The starting design is a nanobody directed at a bacterial acyl carrier protein. All structures and outcomes here are computed, and none has been tested by experiment.

Target sequence: MSTTAVPATDIKASVKEYILTKFLPGEDPNMLEDTTPLITGGVLDSISTVELVSFLEEQYGVEFEAHEMSADYLDTLDQIAATVQSKSA

Starting design: QVQLQESGGGLVQAGGSLRLSCVASGRLSSSTLSVWFRQAPGKERKFVAAILRRTTLAAESVKGRFTISRDNAKNTVHLQMNSLKPEDTAVYYCHSYDINTGESYWGKGTQVTVSS

Predicted structure:
Amino acid sequence: MSTTAVPATDIKASVKEYILTKFLPGEDPNMLEDTTPLITGGVLDSISTVELVSFLEEQYGVEFEAHEMSADYLDTLDQIAATVQSKSA
Amino acid sequence: QVQLQESGGGLVQAGGSLRLSCVASGRLSSSTLSVWFRQAPGKERKFVAAILRRTTLAAESVKGRFTISRDNAKNTVHLQMNSLKPEDTAVYYCHSYDINTGESYWGKGTQVTVSS
């Protein structure tokens, strides 16, 4: 399915695989749900947040501002997808 | 095979500025994540700032005072440190990590001492 905007489910699936592969190798994929707190829950630290944001910028052609690299925008898969969609419109 | 060398540390009075440099012996690529850490005596090593491509992030304790940047032509990462405080006193370490290969390297550190 191809649209002018990437579906949230596609973004969440891609980001989930990225996080599991890069930051949680060998962990049970079910530990990472759409609402699992990533930054406030300690899954992402400052360095992995930079990696994630760089991945999002490359994958979706978006650009993040410094204030957007925070739990207010990136703390769950749901939030990440919404943020990417808002910047892709 | 990549070696990192920090420089630019020293003794400075509170409120002053320093610019740290980290020169890589090998080529830095677009997949290289560069990080500055610092470690005060008896304390854990702490994140200061990171850069990957155009993406940068600084720790809250230094946000607005420290700026990380990268000069690809010179294979160098910089940390501009302004408005220095005595609590910034630490050994500052440069770290390089290739996000595709997982190769990582550490510099030997440079001492920064901020006197009141």

Residues are numbered sequentially along each chain, not by an antibody scheme. The nanobody sits against a largely helical face of the target. Its Val35 in CDR1 and framework residues Phe37 and Phe47 gather around target Ile47, while its Leu33 and Ile99 rest on target Glu51. The backbone of Ile99 also hydrogen-bonds to target Lys22. In CDR2, Leu52, Arg53, Arg54, Thr55 and Leu57 cover the target from Ser46 to Glu58 and reach loop residues Val62 and Met69.

Each variant is compared with the reference, the best design up to that point.

## Variant 1: Arg53 in CDR2

With phenylalanine in place of Arg53, predicted binding drops sharply. The arginine hydrogen-bonds to target Ser54 and lies against target Glu58, whereas the variant has no reliable docked position. An aromatic ring offers neither a hydrogen-bond donor nor a positive charge, which probably makes it a poor partner for this polar, acidic patch.

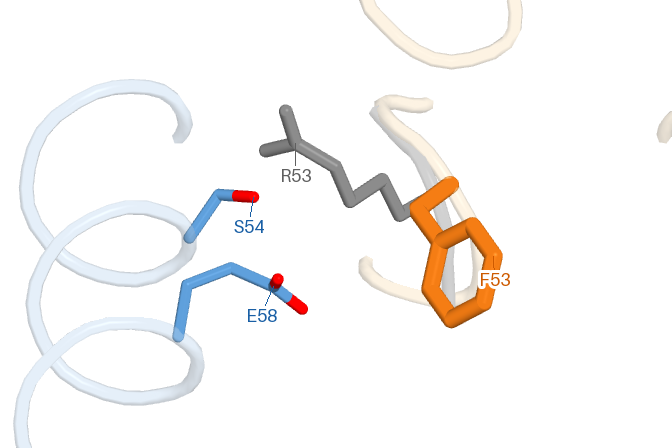
Phenylalanine (orange) in place of Arg53 (gray), with the variant laid onto the earlier design's pose and target Ser54 and Glu58 in blue. Dashes in these pictures mark polar contacts in a single prediction; the text counts only contacts that most of the models share.

## Variant 2: Ala58 in CDR2

If proline is put in place of Ala58, predicted binding goes up. Neither residue keeps a steady contact with the target, but nearby, binder Leu52 gains packing on target Glu51 and binder Thr55 on target Ser54. Proline restricts the backbone, so it may act indirectly by settling the loop. This variant becomes the reference.

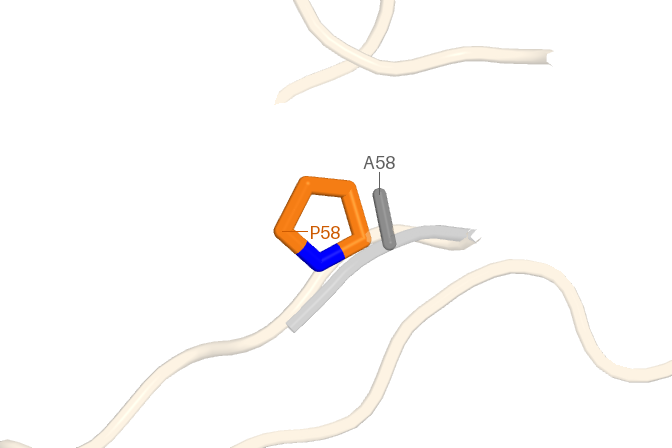
Proline in place of Ala58, with no target residue near enough to be drawn.

## Variant 3: Thr55 in CDR2

Valine in place of Thr55 is a large gain for predicted binding. In the reference, threonine packs against target Val53, Ser54 and Met69 and hydrogen-bonds to target Glu57. Valine gives up that bond, keeps the packing and adds target Val50, while binder Arg54 picks up target Glu63.

The two side chains are nearly the same shape, with a methyl replacing a hydroxyl. The mostly nonpolar surroundings appear to reward that methyl more than the hydrogen bond. Val55 joins Pro58 in the reference.

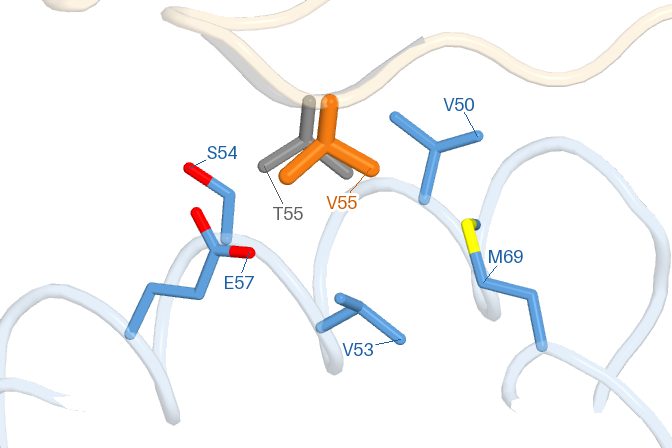
Valine in place of Thr55, with target Val50, Val53, Ser54, Glu57 and Met69.

## Variant 4: Arg54 in CDR2

With lysine in place of Arg54, binding falls in the model. Arginine forms a salt bridge with target Glu57 and packs against both it and target Glu63, but lysine only grazes Glu57. The charge is unchanged, so the longer reach and broad guanidinium group of arginine probably matter. Arg54 stays.

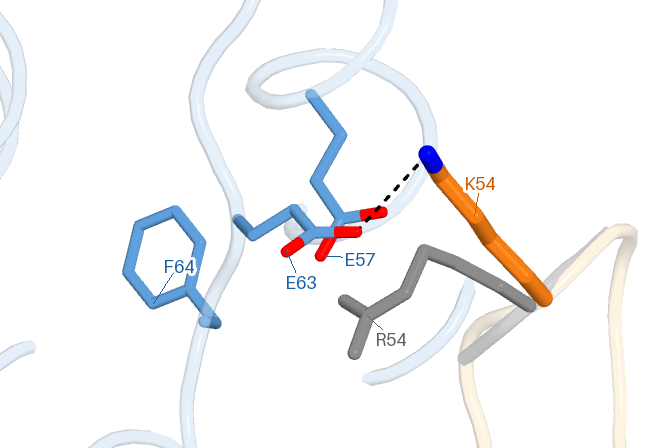
Lysine in place of Arg54, with target Glu57, Glu63 and Phe64.

## Variant 5: Leu52 in CDR2

If tryptophan is put in place of Leu52, predicted binding goes down steeply. Leucine fits against target Glu51 and Ser54, and with tryptophan the complex can no longer be modelled with confidence. The indole ring may be too bulky to lie this close to the helix.

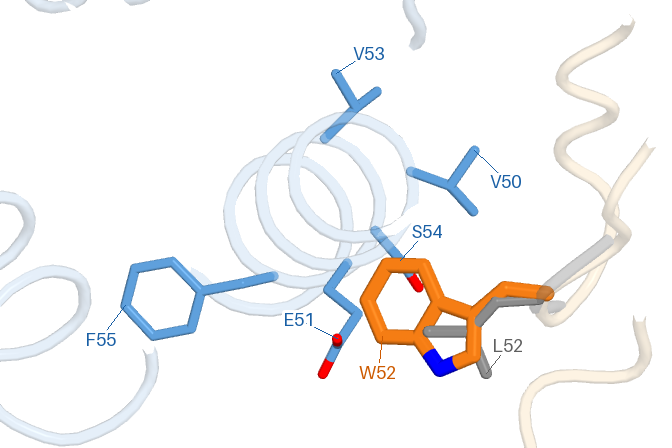
Tryptophan in place of Leu52, laid onto the earlier design's pose, with target Val50, Glu51, Val53, Ser54 and Phe55.

## Variant 6: Val35 in CDR1

Tryptophan in place of Val35 is a large loss for predicted binding. Valine packs on target Ile47 alongside binder Phe37 and Phe47, and the variant finds no convincing placement. Both side chains are hydrophobic, so the likely difficulty is size: the neighboring rings may leave little room for another.

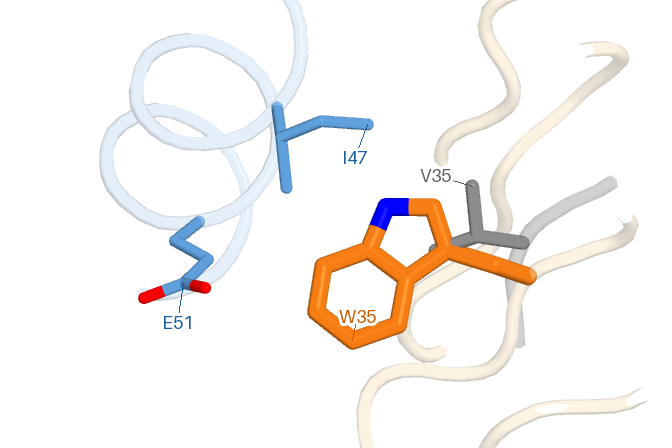
Tryptophan in place of Val35, with target Ile47 and Glu51.

## Variant 7: Ile51 in CDR2

With methionine in place of Ile51, modelled binding holds about steady. Each side chain only brushes target Val50, so exchanging one nonpolar residue for another has little to disturb at the interface. The reference keeps Ile51.

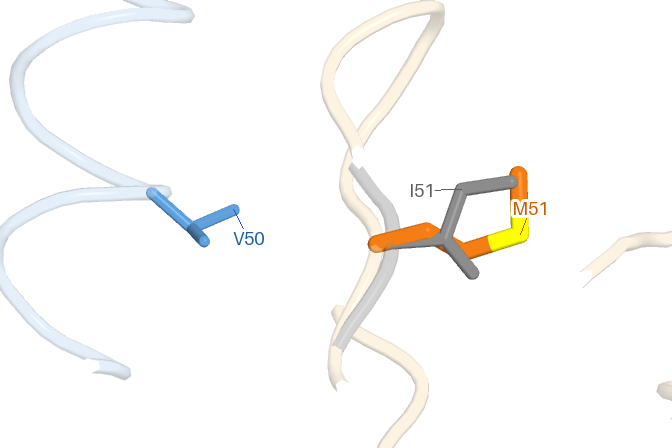
Methionine in place of Ile51, with target Val50.

## Variant 8: Leu52 in CDR2

If valine is put in place of Leu52, predicted binding falls a long way. The packing of leucine on target Glu51 and Ser54 gives way to an uncertain arrangement of the two chains. Valine is shorter and branches closer to the backbone, so it may fail to span the gap. Together with the tryptophan result, this suggests that the site needs a particular size and shape.

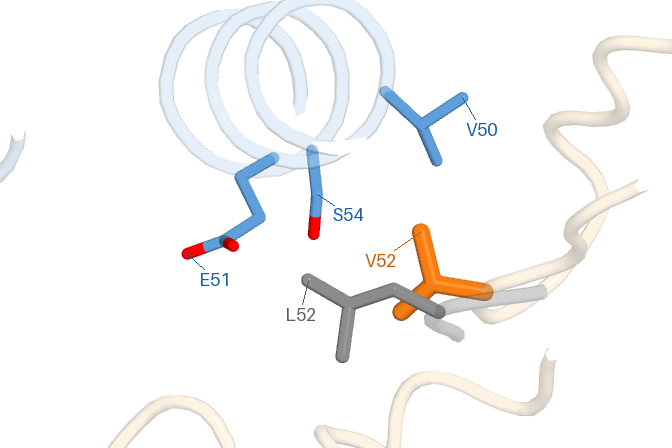
Valine in place of Leu52, with target Val50, Glu51 and Ser54.

## Variant 9: Leu57 in CDR2

Phenylalanine in place of Leu57 carries a heavy cost in predicted binding. Leucine nestles among target Ser46, Val50 and Met69, but the variant yields no trustworthy model of the complex. A rigid, flat ring probably cannot adapt to the space that the branched side chain fills.

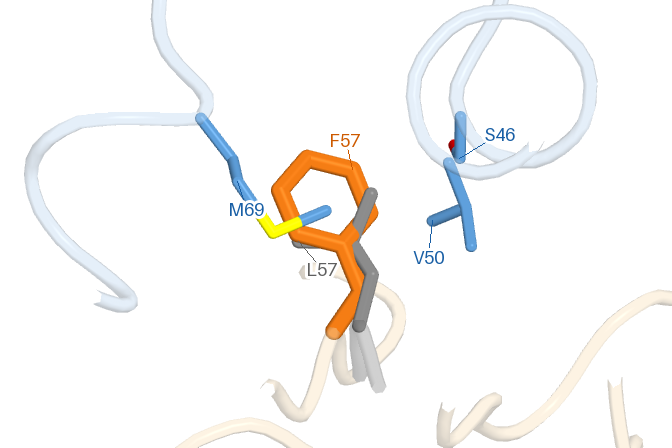
Phenylalanine in place of Leu57, with target Ser46, Val50 and Met69.

## Variant 10: Arg53 in CDR2

With glutamine in place of Arg53, computed binding drops markedly. The hydrogen bond to target Ser54 and the packing on target Glu58 dwindle to glancing contacts, and binder Arg54 loses its packing on target Glu57. Glutamine can donate hydrogen bonds, yet it fares badly, as phenylalanine does. Both lack the length and charge of arginine, and either property could be what this site needs.

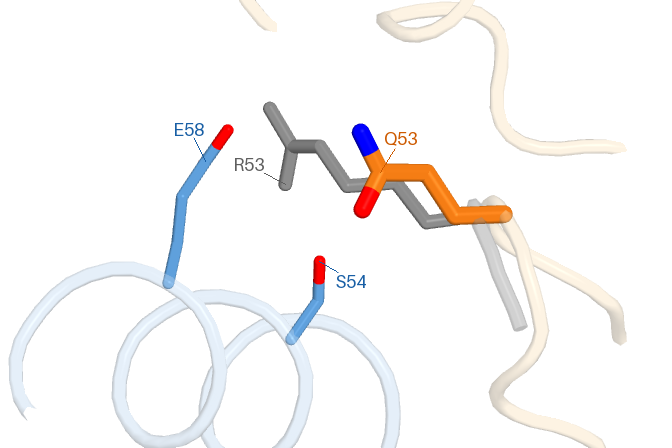
Glutamine in place of Arg53, with target Ser54 and Glu58.

## Variant 11: Leu57 in CDR2

If arginine is put in place of Leu57, predicted binding goes down. Arginine keeps the packing on target Ser46, Val50 and Met69, adds target Thr49 and hydrogen-bonds to the backbone of Met69. The contacts alone therefore do not explain the loss. Its flexible chain may fit more easily than phenylalanine, while paying a price for bringing charge onto a largely nonpolar patch. Leu57 stays.

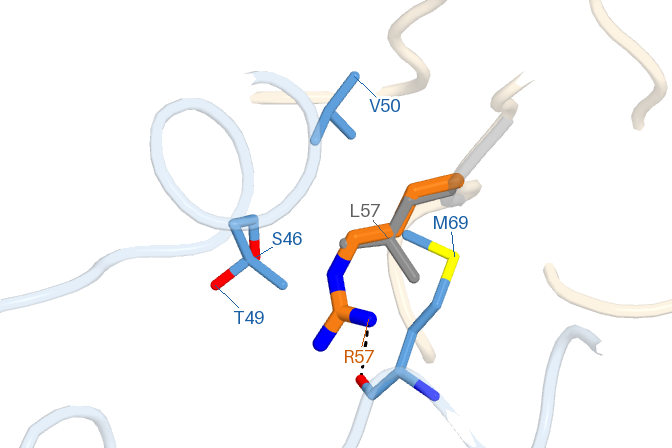
Arginine in place of Leu57, with target Ser46, Thr49, Val50 and Met69.

## Variant 12: Tyr97 in CDR3

Arginine in place of Tyr97 is a gain for predicted binding. Tyrosine hardly reaches target Lys22 and Glu51, whereas arginine forms a salt bridge with Glu51. The benefit plausibly comes from giving that carboxylate a charged partner at a position that had little packing to lose. The reference now carries Val55, Pro58 and Arg97.

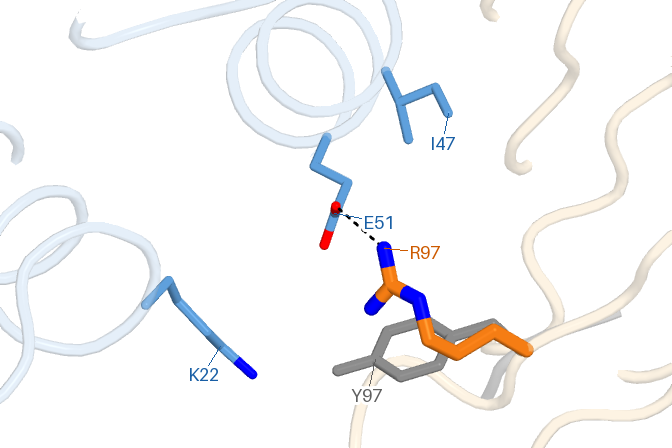
Arginine in place of Tyr97, with target Lys22, Ile47 and Glu51.

## Variant 13: Ala50 in CDR2

With serine in place of Ala50, binding declines in the model. Alanine lightly touches target Val50. Serine also skims target Ser46 and Ile47, and binder Leu57 gains packing on target Thr49. These additions do not account for the decline, though a hydroxyl near nonpolar side chains may shed water without finding a hydrogen bond in return.

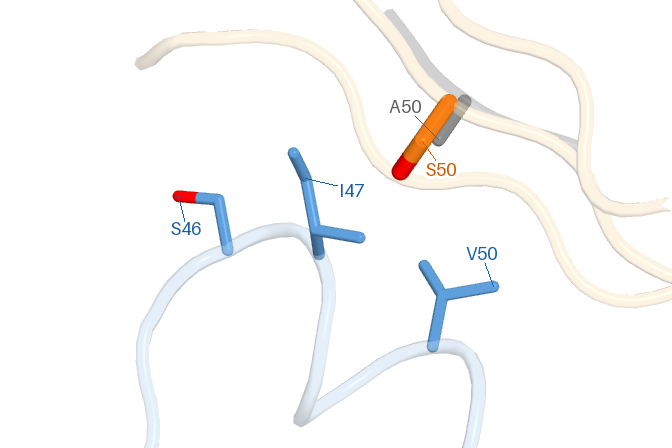
Serine in place of Ala50, with target Ser46, Ile47 and Val50.

## Variant 14: Leu33 in CDR1

If tyrosine is put in place of Leu33, predicted binding goes down sharply. Tyrosine keeps leucine's packing on target Glu51 and extends to target Ile47. However, binder Phe37 loses its hold on Ile47, and the salt bridge from binder Arg97 to Glu51 disappears. The larger ring seems to win its new contact by displacing its neighbors.

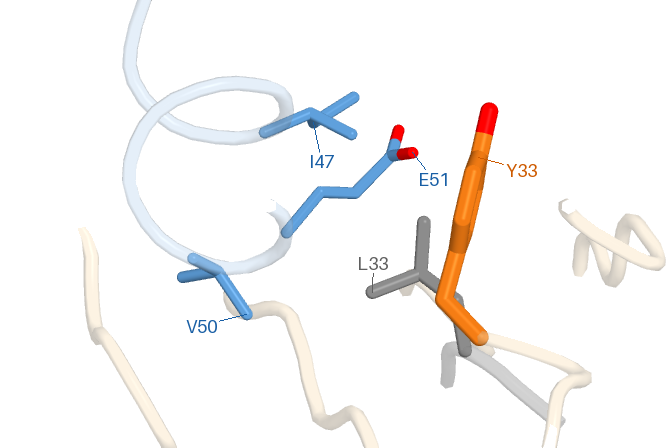
Tyrosine in place of Leu33, with target Ile47, Val50 and Glu51.

## Variant 15: Arg54 in CDR2

Methionine in place of Arg54 is a loss for predicted binding. The salt bridge to target Glu57 and the packing on target Glu63 vanish, leaving only a faint contact with Glu57. Lysine offers charge and methionine a long, flexible chain, but neither is enough, which again points to the guanidinium group.

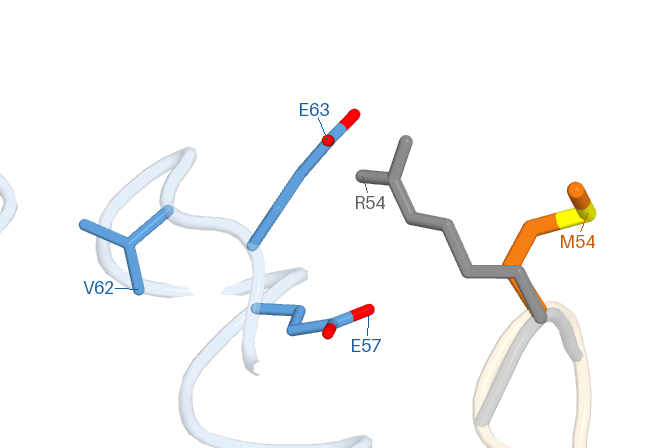
Methionine in place of Arg54, with target Glu57, Val62 and Glu63.

## Variant 16: Ile99 in CDR3

With threonine in place of Ile99, predicted binding is essentially unchanged. Both residues hydrogen-bond to target Lys22 through their backbone, which is probably why this side-chain exchange matters so little. The reference keeps Ile99.

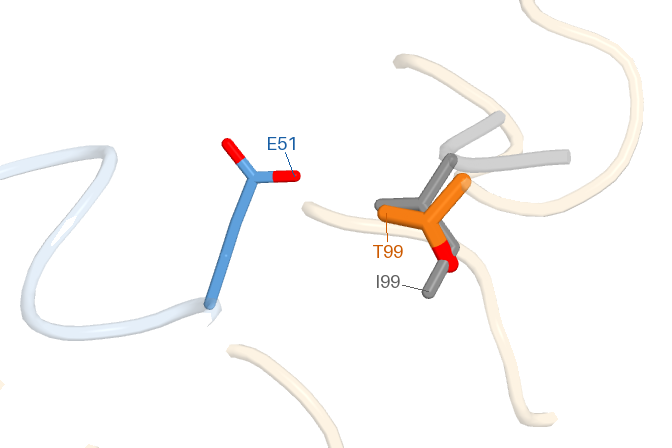
Threonine in place of Ile99, with target Glu51.

## The resulting design

The best design overall is variant 12, with valine in place of Thr55, proline in place of Ala58 and arginine in place of Tyr97. Its interface is modelled with confidence, and its predicted binding is far better than that of the starting design.

Final sequence: QVQLQESGGGLVQAGGSLRLSCVASGRLSSSTLSVWFRQAPGKERKFVAAILRRVTLPAESVKGRFTISRDNAKNTVHLQMNSLKPEDTAVYYCHSRDINTGESYWGKGTQVTVSS

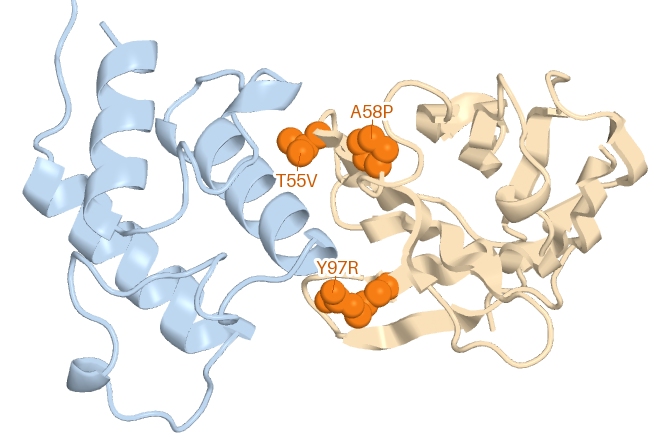
The whole final complex, with the target in pale blue, the binder in pale orange and the side chains that differ from the start as orange spheres.

## What this target wants from a binder

The predictions favor closely fitted aliphatic side chains over the target's nonpolar patches. Binder Val55 and Leu57 cover the surface around target Val50 and Met69, while binder Val35, supported by Phe37 and Phe47, meets target Ile47. Leucine suits binder positions 33 and 52, against the target helix at Glu51.

For the target's acidic residues, the predictions favor arginine: binder Arg53 beside target Ser54 and Glu58, Arg54 paired with target Glu57, and Arg97 paired with target Glu51. Proline at binder position 58 appears to help indirectly, and positions 51 and 99 tolerate the substitutions tried.

The changes to avoid, according to the models, are large aromatic rings at binder positions 33, 35, 52, 53 and 57, a shorter side chain at 52, and polar or charged groups at 50, 55 and 57. Replacing Arg53 or Arg54 is also disfavored, even when Arg54 gives way to lysine of the same charge.